The starting design is a nanobody set against a glutaredoxin-like protein from Actinomycetes, with residues numbered sequentially along each chain rather than by an antibody scheme.

Target sequence: MSGNTGNTVNTVTFVDRVGCHLCDEAKETVTHVIDSVAQETGYMWTLNVVDVDSDSELLELYDWEVPVVLINGRQHSFHRVDERRLKASLIRATRTNTH

Starting nanobody: QVQLVESGGGLVQPGGSLRLSCAASGSPIDYSLIGWYRQAPGKQRELVAHITHFGKPSYADSVKGRFTISRDNAKNTVYLQMNSLKPEDTAVYYCNEVEIEFNAGGTPTLTPGDSWGQGTQVTVSS

A model of the two together, with the target as the first chain:
Amino acid sequence: MSGNTGNTVNTVTFVDRVGCHLCDEAKETVTHVIDSVAQETGYMWTLNVVDVDSDSELLELYDWEVPVVLINGRQHSFHRVDERRLKASLIRATRTNTH
Amino acid sequence: QVQLVESGGGLVQPGGSLRLSCAASGSPIDYSLIGWYRQAPGKQRELVAHITHFGKPSYADSVKGRFTISRDNAKNTVYLQMNSLKPEDTAVYYCNEVEIEFNAGGTPTLTPGDSWGQGTQVTVSS
């Protein structure tokens, strides 16, 4: 099942928690990397931010793991984000759709 | 790119046991959510068990208490220990790197990735 990704925009999901300073730092890193990828390659990535405390199933998955980064639904980073690793991963994971 | 290969299936009698292996290559599965699925003849593929990157298992009601999923990241492998096997467990078993979709409210849904191996046949017959 190729699922929802046939026409779906390339998406980074960032799972955070209100008042989490590590989350704030990681989100800035993720945002910077997304911008860098767009500038350097033209590949566009959407950032989807999700509050871990807003959903009981999210809490069950990620409560002590935030911040969490997922690339097109696949888990990439927990707690901290390495800028170089994320950038390489976004370039590798970019799906090129016919627009 | 992770590639997953299933093994360990076979023919067993009711009440018997088997241990399935899901060996990964190409990339580490340290961060991956891995699921075991099964498909009986004429039926849709169904999720049997999954295990989070930090080792938390979850099971379908039909296999709770009989099946155990585990991971050994050093061997880049996930296992499914199947005990007290029943004829109803007869199927081809597949492992898969599970994707997580989020709805507008942020609720996660586990969805199989689009790449499947050959699977391993489990037959429970008297």
């Amino acid at each position: 099942m190729s699922g929802n990704t046939g026409n779906t925009v390339n998406t980074v999901t960032f799972v955070d928690r209100v008042g989490c300073h590590l989350c704030d730092e990681a989100k800035e890193t993720v945002t910077h990397v997304i911008d860098s990828v767009a500038q350097e390659t033209g590949y566009m990535w959407t950032l989807n931010v999700v509050d871990v405390d807003s959903d009981s199933e999210l809490l069950e998955l990620y409560d002590w793991e935030v911040p969490v980064v997922l690339i097109n639904g696949r888990q990439h980073s927990f707690h901290r984000v390495d800028e170089r690793r994320l950038k390489a991963s976004l370039i590798r994971a970019t799906r090129t759709n016919t627009h | 790119q992770v590639q997953l290969v299933e093994s360990g299936g076979g023919l067993v009698q009711p009440g018997g046991s088997l241990r399935l292996s899901c060996a990964a290559s190409g990339s580490p599965i340290d961060y991956s959510l891995i699921g075991w699925y099964r498909q009986a003849p004429g039926k849709q593929r169904e999720l049997v068990a999954h295990i989070t990157h930090f080792g938390k298992p979850s099971y379908a009601d039909s296999v709770k208490g009989r099946f155990t999923i585990s991971r050994d990241n050093a061997k880049n492998t996930v296992y499914l220990q199947m005990n007290s096997l029943k004829p109803e467990d007869t199927a081809v078993y597949y492992c898969n790197e599970v994707e997580i979709e989020f709805n507008a409210g942020g609720t996660p849904t586990l969805t199989p990735g689009d790449s499947w191996g050959q699977g391993t046949q489990v037959t429970v017959s008297s």

All three binder loops reach the target. In CDR1, Y31 lies against target F78 and R85, its backbone hydrogen-bonded to Q75. In CDR2, H53 and F54 meet target E65, while K56 pairs with E60. In CDR3, E97 and E99 form salt bridges with target R74, I100 makes a backbone hydrogen bond with G73, and F102 rests on T13, V50, L58 and L70.

Every structure and binding effect here comes from computation, not experiment. Each variant is compared with the parent, the best design up to that point.

Are F102->W and G113->K, both in CDR3, deleterious to binding?

Result: Yes, they are predicted to be severely deleterious. The variant cannot be placed reliably on the target. Binder F102 occupies a largely hydrophobic patch, whereas G113 has no lasting contact. Tryptophan may be too bulky, or losing glycine may strain the loop; the pair leaves this open.

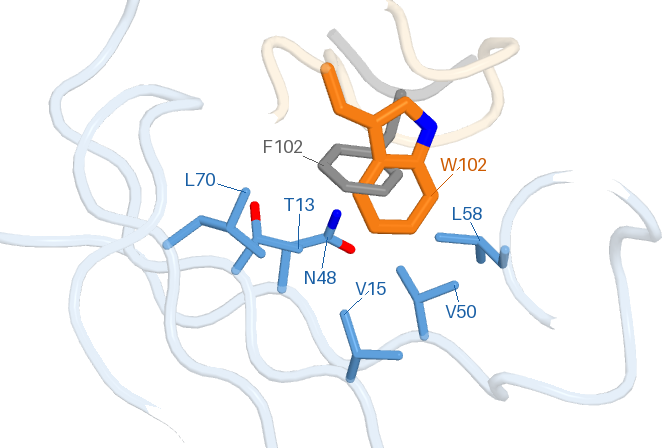
F102->W near target T13, V50, L58 and L70, with the old side chain gray, the new one orange and target residues blue. Only one of the repeated predictions is pictured each time, with dashes for its possible hydrogen bonds; a bond that most other predictions lack is treated as absent in the text.

Can you tell me whether E99->L in CDR3 tends to improve or spoil binding?

Result: It tends to improve predicted binding. Glutamate touches target G73 and pairs with R74; leucine gives up the salt bridge and nestles against both. Arginine has a hydrocarbon stem as well as a charged tip, and covering that stem may be worth more than a second acid beside binder E97. Although a few contacts farther along CDR3 disappear, E99->L is carried forward.

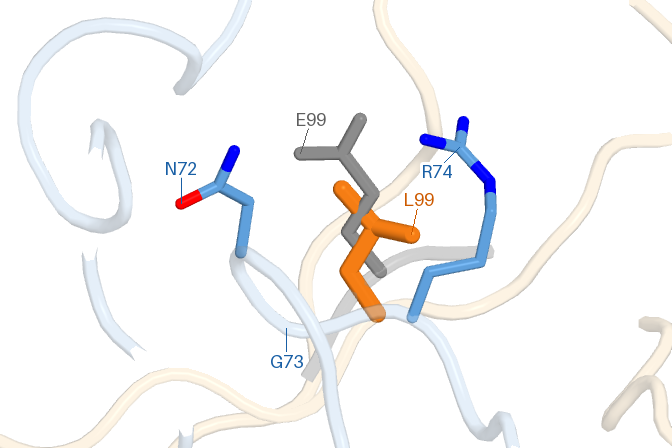
E99->L beside target N72, G73 and R74.

What's the verdict on L99->S, at the same position?

Result: Unfavourable, with much weaker predicted binding. Serine hydrogen-bonds to target R74 but loses leucine's snug fit against G73 and R74, and binder Y31 leaves target F78. A small polar group seems a poor substitute for covering this surface.

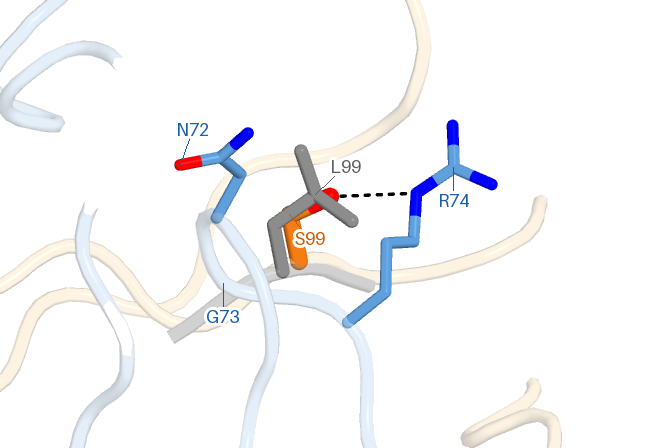
L99->S beside target N72, G73 and R74.

Does P108->T in CDR3 render the binder less effective?

Result: Yes, it is predicted to be less effective. Proline touches target D55 and L58; threonine keeps only L58, though binder F102 regains L70. The proline ring may both supply contact and hold the loop in shape.

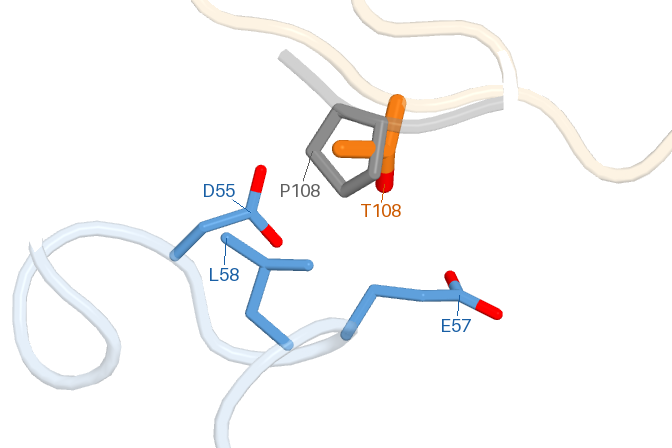
P108->T near target D55, E57 and L58.

Is H53->Y in CDR2, together with F102->N, deleterious to binding?

Result: Yes, strongly so in the model. Tyrosine keeps histidine's contact with target F78 but loses E65, hydrogen bond included. Asparagine abandons target T13, V50 and L58 for N48. A polar amide is ill suited to that greasy patch, but either edit could contribute.

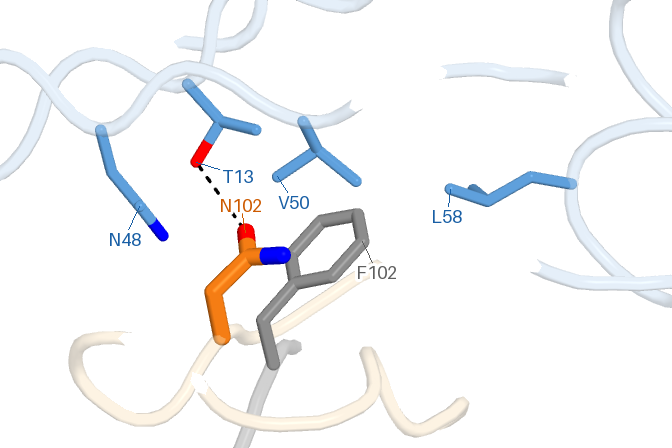
F102->N near target T13, N48, V50 and L58.

Would you say Y31->V in CDR1, with H53->A, tends to improve or spoil binding?

Result: The pair seems to do neither in the prediction, and the parent stays. Valine keeps the backbone hydrogen bond to target Q75 while trading F78 and R85 for H76. Alanine still touches target F78 but lets go of E65. Neither original ring appears indispensable, unless the edits offset each other.

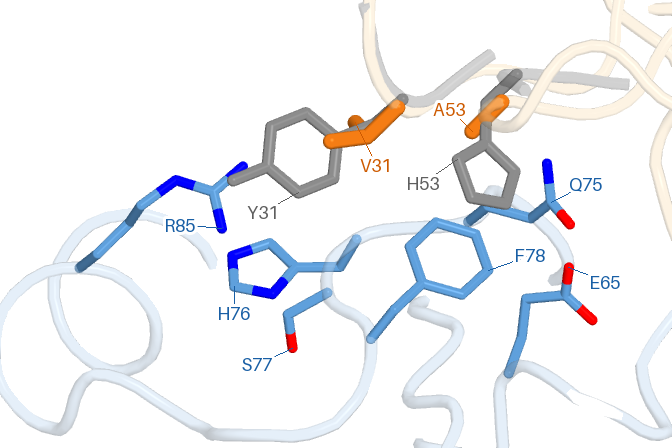
Y31->V and H53->A among target E65, Q75, H76, F78 and R85.

What's the verdict on E97->A with G106->R, both in CDR3?

Result: Very unfavourable for predicted binding. No dependable arrangement of the complex emerges. Alanine removes the remaining salt bridge to target R74, and arginine puts a long, charged side chain where glycine only grazes target V50. Either could be responsible.

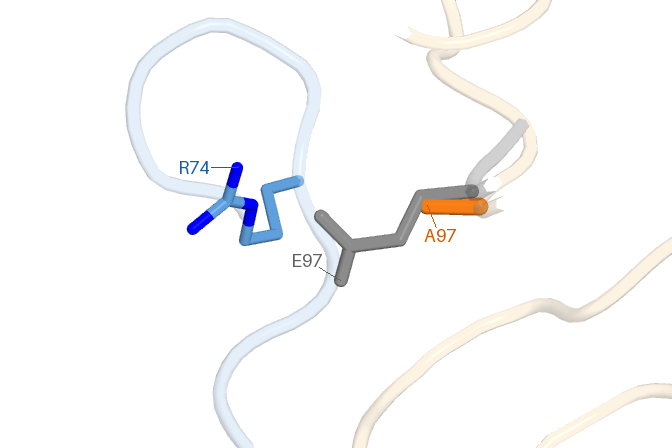
E97->A beside target R74.

Does D114->E, late in CDR3, make the binder less effective?

Result: No; it is expected to be about equally effective. Neither acid keeps in touch with the target, so one extra methylene presumably matters little. The parent is retained.

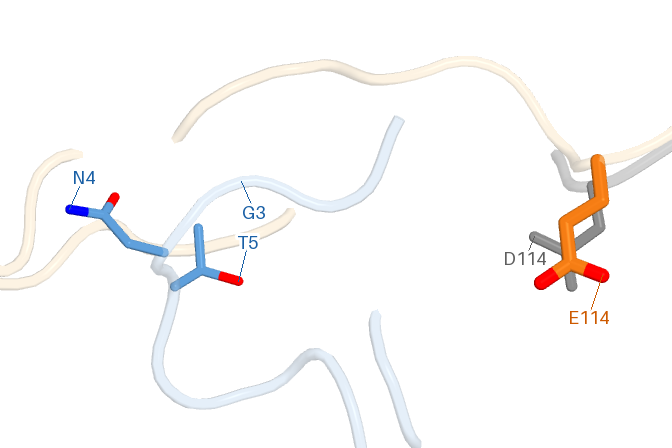
D114->E with target G3, N4 and T5.

Are Y31->D and L99->P deleterious to binding?

Result: Yes, the predicted loss is large. Aspartate merely brushes target Q75, without tyrosine's backbone hydrogen bond or its contacts with F78 and R85. Proline scarcely reaches target G73 and loses R74. Proline restricts the backbone and may disturb neighbouring binder I100, but this variant cannot separate the edits.

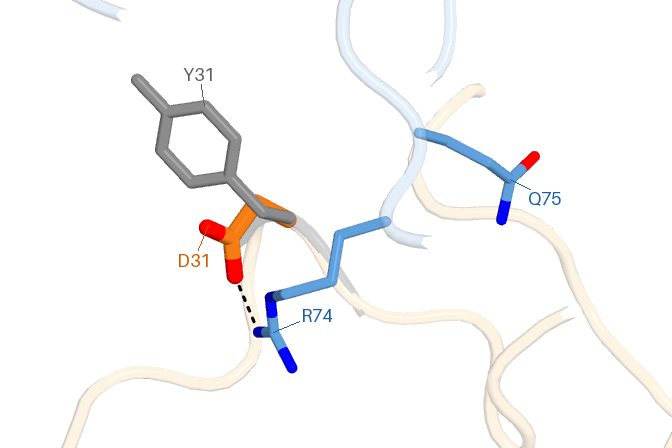
Y31->D near target R74 and Q75, with the old binder laid onto the new pose.

Can you tell me whether F102->L improves or spoils binding?

Result: It tends to spoil predicted binding. Leucine holds target T13 and V50 but no longer reaches L58, and nearby CDR3 contacts shift. Being hydrophobic is apparently not enough: phenylalanine's ring seems to span the gap from the target's strands to its helix.

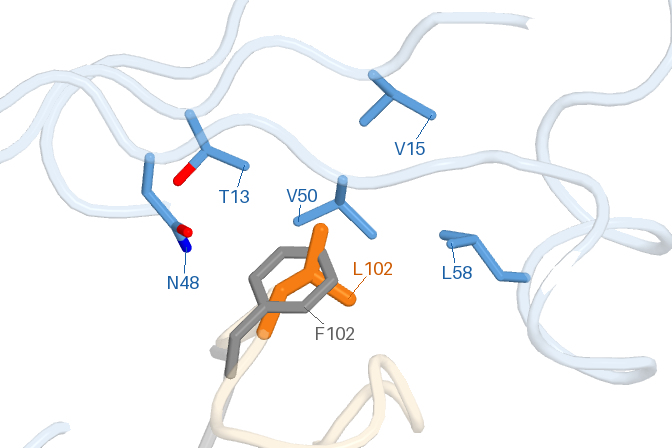
F102->L among target T13, V15, N48, V50 and L58.

What's the verdict on F54->N in CDR2 with I100->W in CDR3?

Result: Neutral, with predicted binding essentially unchanged. Asparagine replaces the ring's contact with target E65 by a hydrogen bond. Isoleucine touches target L70 and Q75; tryptophan keeps L70 and the backbone bond to G73, spreads over E57, L58, L61 and Y62, and hydrogen-bonds to Y62. The added contacts bring no net gain, perhaps because the edits cancel, and neither is kept.

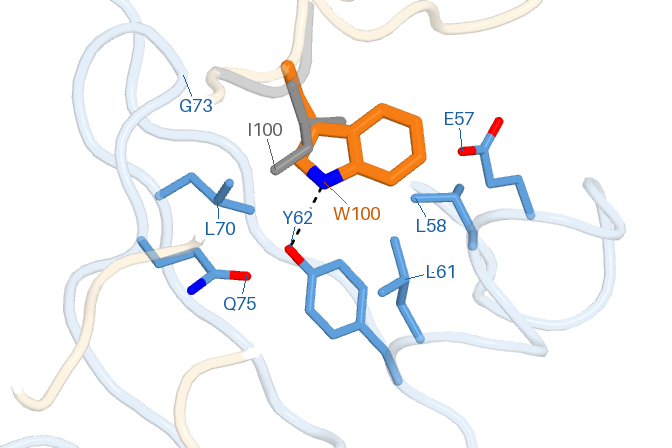
I100->W among target E57, L58, L61, Y62, L70 and G73.

Do L33->Q in CDR1 and T107->V in CDR3 render the binder less effective?

Result: Yes, far less effective by prediction. The model finds no trustworthy placement. In the parent, binder L33 only skims target L61 and Q75, and T107 skims D55. Such light contacts do not explain the loss, though both edits change polarity and might unsettle the loops.

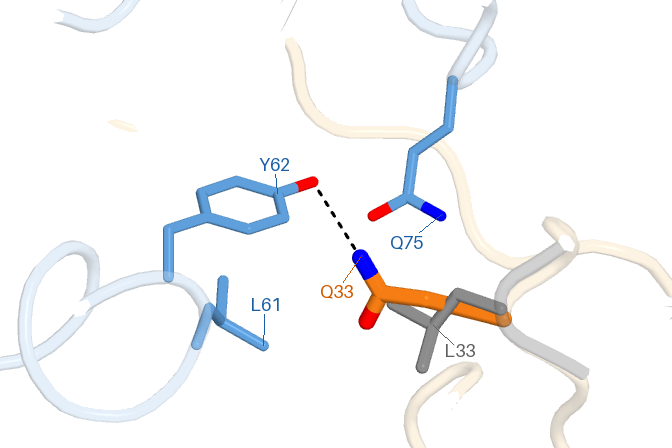
L33->Q near target L61, Y62 and Q75.

Is Y31->D, now paired with I100->V, deleterious to binding?

Result: No; the pair is predicted to be advantageous. Aspartate keeps the backbone bond to target Q75 and the contact with F78, and forms a salt bridge with R85, where tyrosine simply leaned. Valine retains target L70 and the backbone bond to G73, exchanging Q75 for hydrophobic L61. Both changes make chemical sense, and neither can take sole credit. Since aspartate is accommodated here, proline becomes the likelier cause of the earlier loss. Both edits join L99 in the new parent.

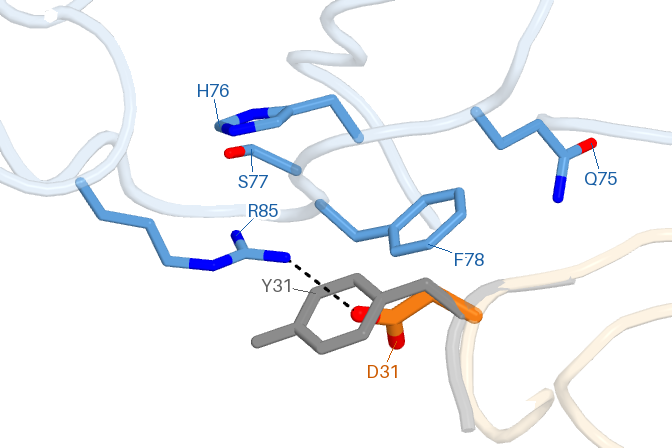
Y31->D near target Q75, F78 and R85.

Would you expect V100->R to improve or spoil binding?

Result: It spoils predicted binding badly. Valine sits against target L61 and L70, its backbone bonded to G73; with arginine, the binder's position becomes uncertain. Isoleucine, valine and tryptophan all fit here, so the charge beside two leucines is a more plausible problem than size.

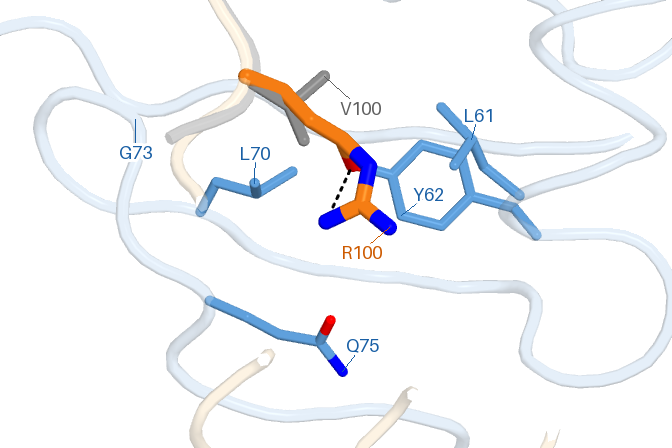
V100->R near target L61, Y62, L70, G73 and Q75.

What's the verdict on S32->Y in CDR1?

Result: Unfavourable, with a steep fall in predicted binding. Serine hardly meets target Q75, and tyrosine makes only glancing contact with R74 and Q75. Elsewhere, binder D31 leaves target F78, H53 loses its hydrogen bond to E65, and K56 loses its salt bridge with E60. The large ring may push CDR1 and CDR2 out of position.

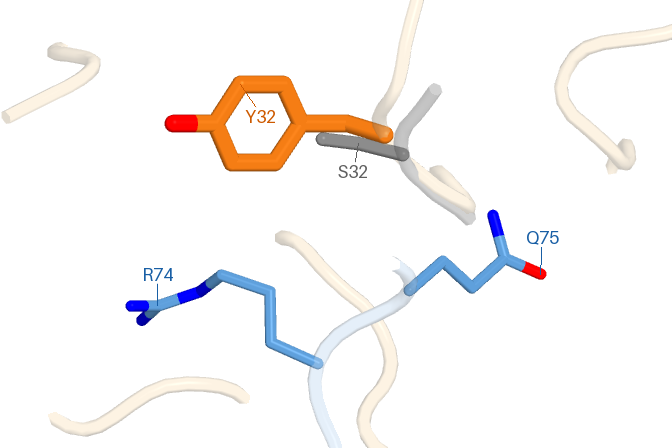
S32->Y near target R74 and Q75.

Do E97->N and T107->S make the binder less effective?

Result: Yes, less effective according to the model. Asparagine still touches target R74 and hydrogen-bonds to it, but cannot form a salt bridge. Serine turns a faint contact with target D55 into a hydrogen bond, while binder L33 and L110 lose target L61 and E57. The missing charge is a plausible cause, though it is not tested alone.

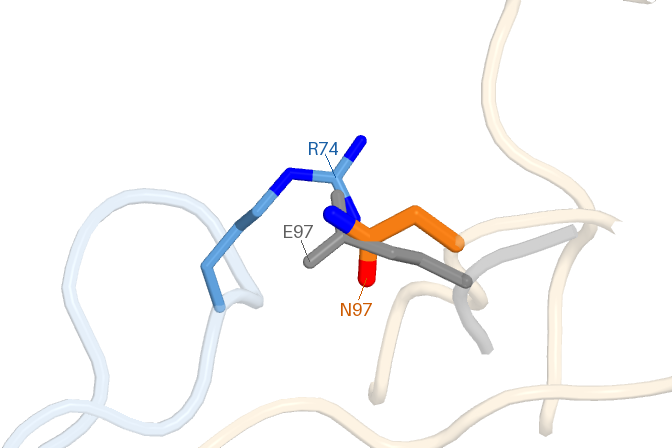
E97->N beside target R74.

Is T52->I in CDR2, with F102->Y, deleterious to binding?

Result: Yes, it is predicted to be highly deleterious. Threonine only brushes target L61, whereas isoleucine presses against L61 and E65. Tyrosine keeps phenylalanine's contacts with target T13, V50 and L58. However, binder D31, L33 and F54 lose target F78, L61 and E65, respectively. Isoleucine may crowd its neighbours, or the new hydroxyl may sit poorly in the hydrophobic patch.

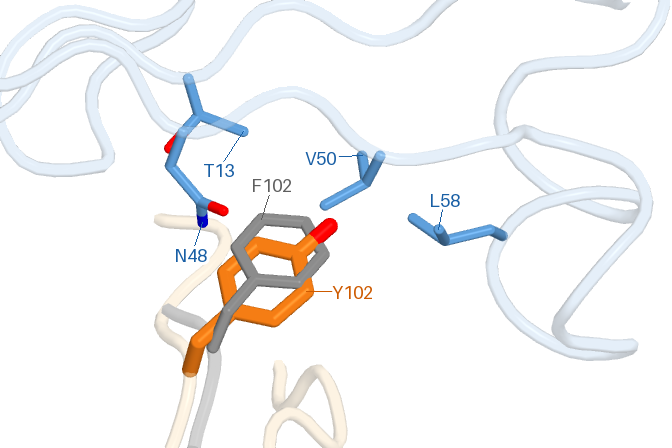
F102->Y among target T13, N48, V50 and L58.

The best design overall carries Y31->D, E99->L and I100->V. Its predicted binding is far better than the starting design's, and its interface is modelled with confidence.

Final nanobody: QVQLVESGGGLVQPGGSLRLSCAASGSPIDDSLIGWYRQAPGKQRELVAHITHFGKPSYADSVKGRFTISRDNAKNTVYLQMNSLKPEDTAVYYCNEVLVEFNAGGTPTLTPGDSWGQGTQVTVSS

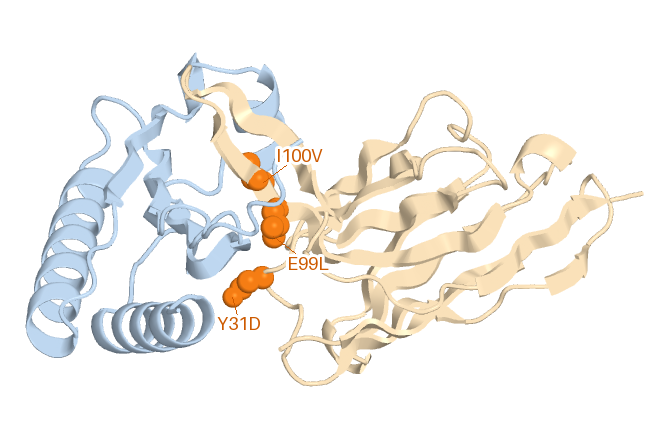
The whole final complex, with the target pale blue, the binder pale orange and the side chains that differ from the start as orange spheres.

So what does this target want from a binder? The predictions favor a hydrophobic CDR3: leucine at 99 over target G73 and R74, an uncharged, hydrophobic residue such as valine at 100 against L61 and L70 with its backbone bonded to G73, phenylalanine at 102 across T13, V50 and L58, and proline at 108. Around this core, the favored design sets acids opposite the target's arginines, E97 with R74 and D31 with R85, and pairs K56 with target E60, although none of these is tested alone. Binder positions 53 and 54 appear more forgiving, and 114 accepts either acid.

The predictions argue against serine at 99, arginine at 100, a bulky ring at 32 and replacing F102 or P108. Proline at 99 and removing the charge at 97 are also suspect, on the evidence of paired edits. An extra hydrogen bond is not expected to compensate for a lost hydrophobic fit.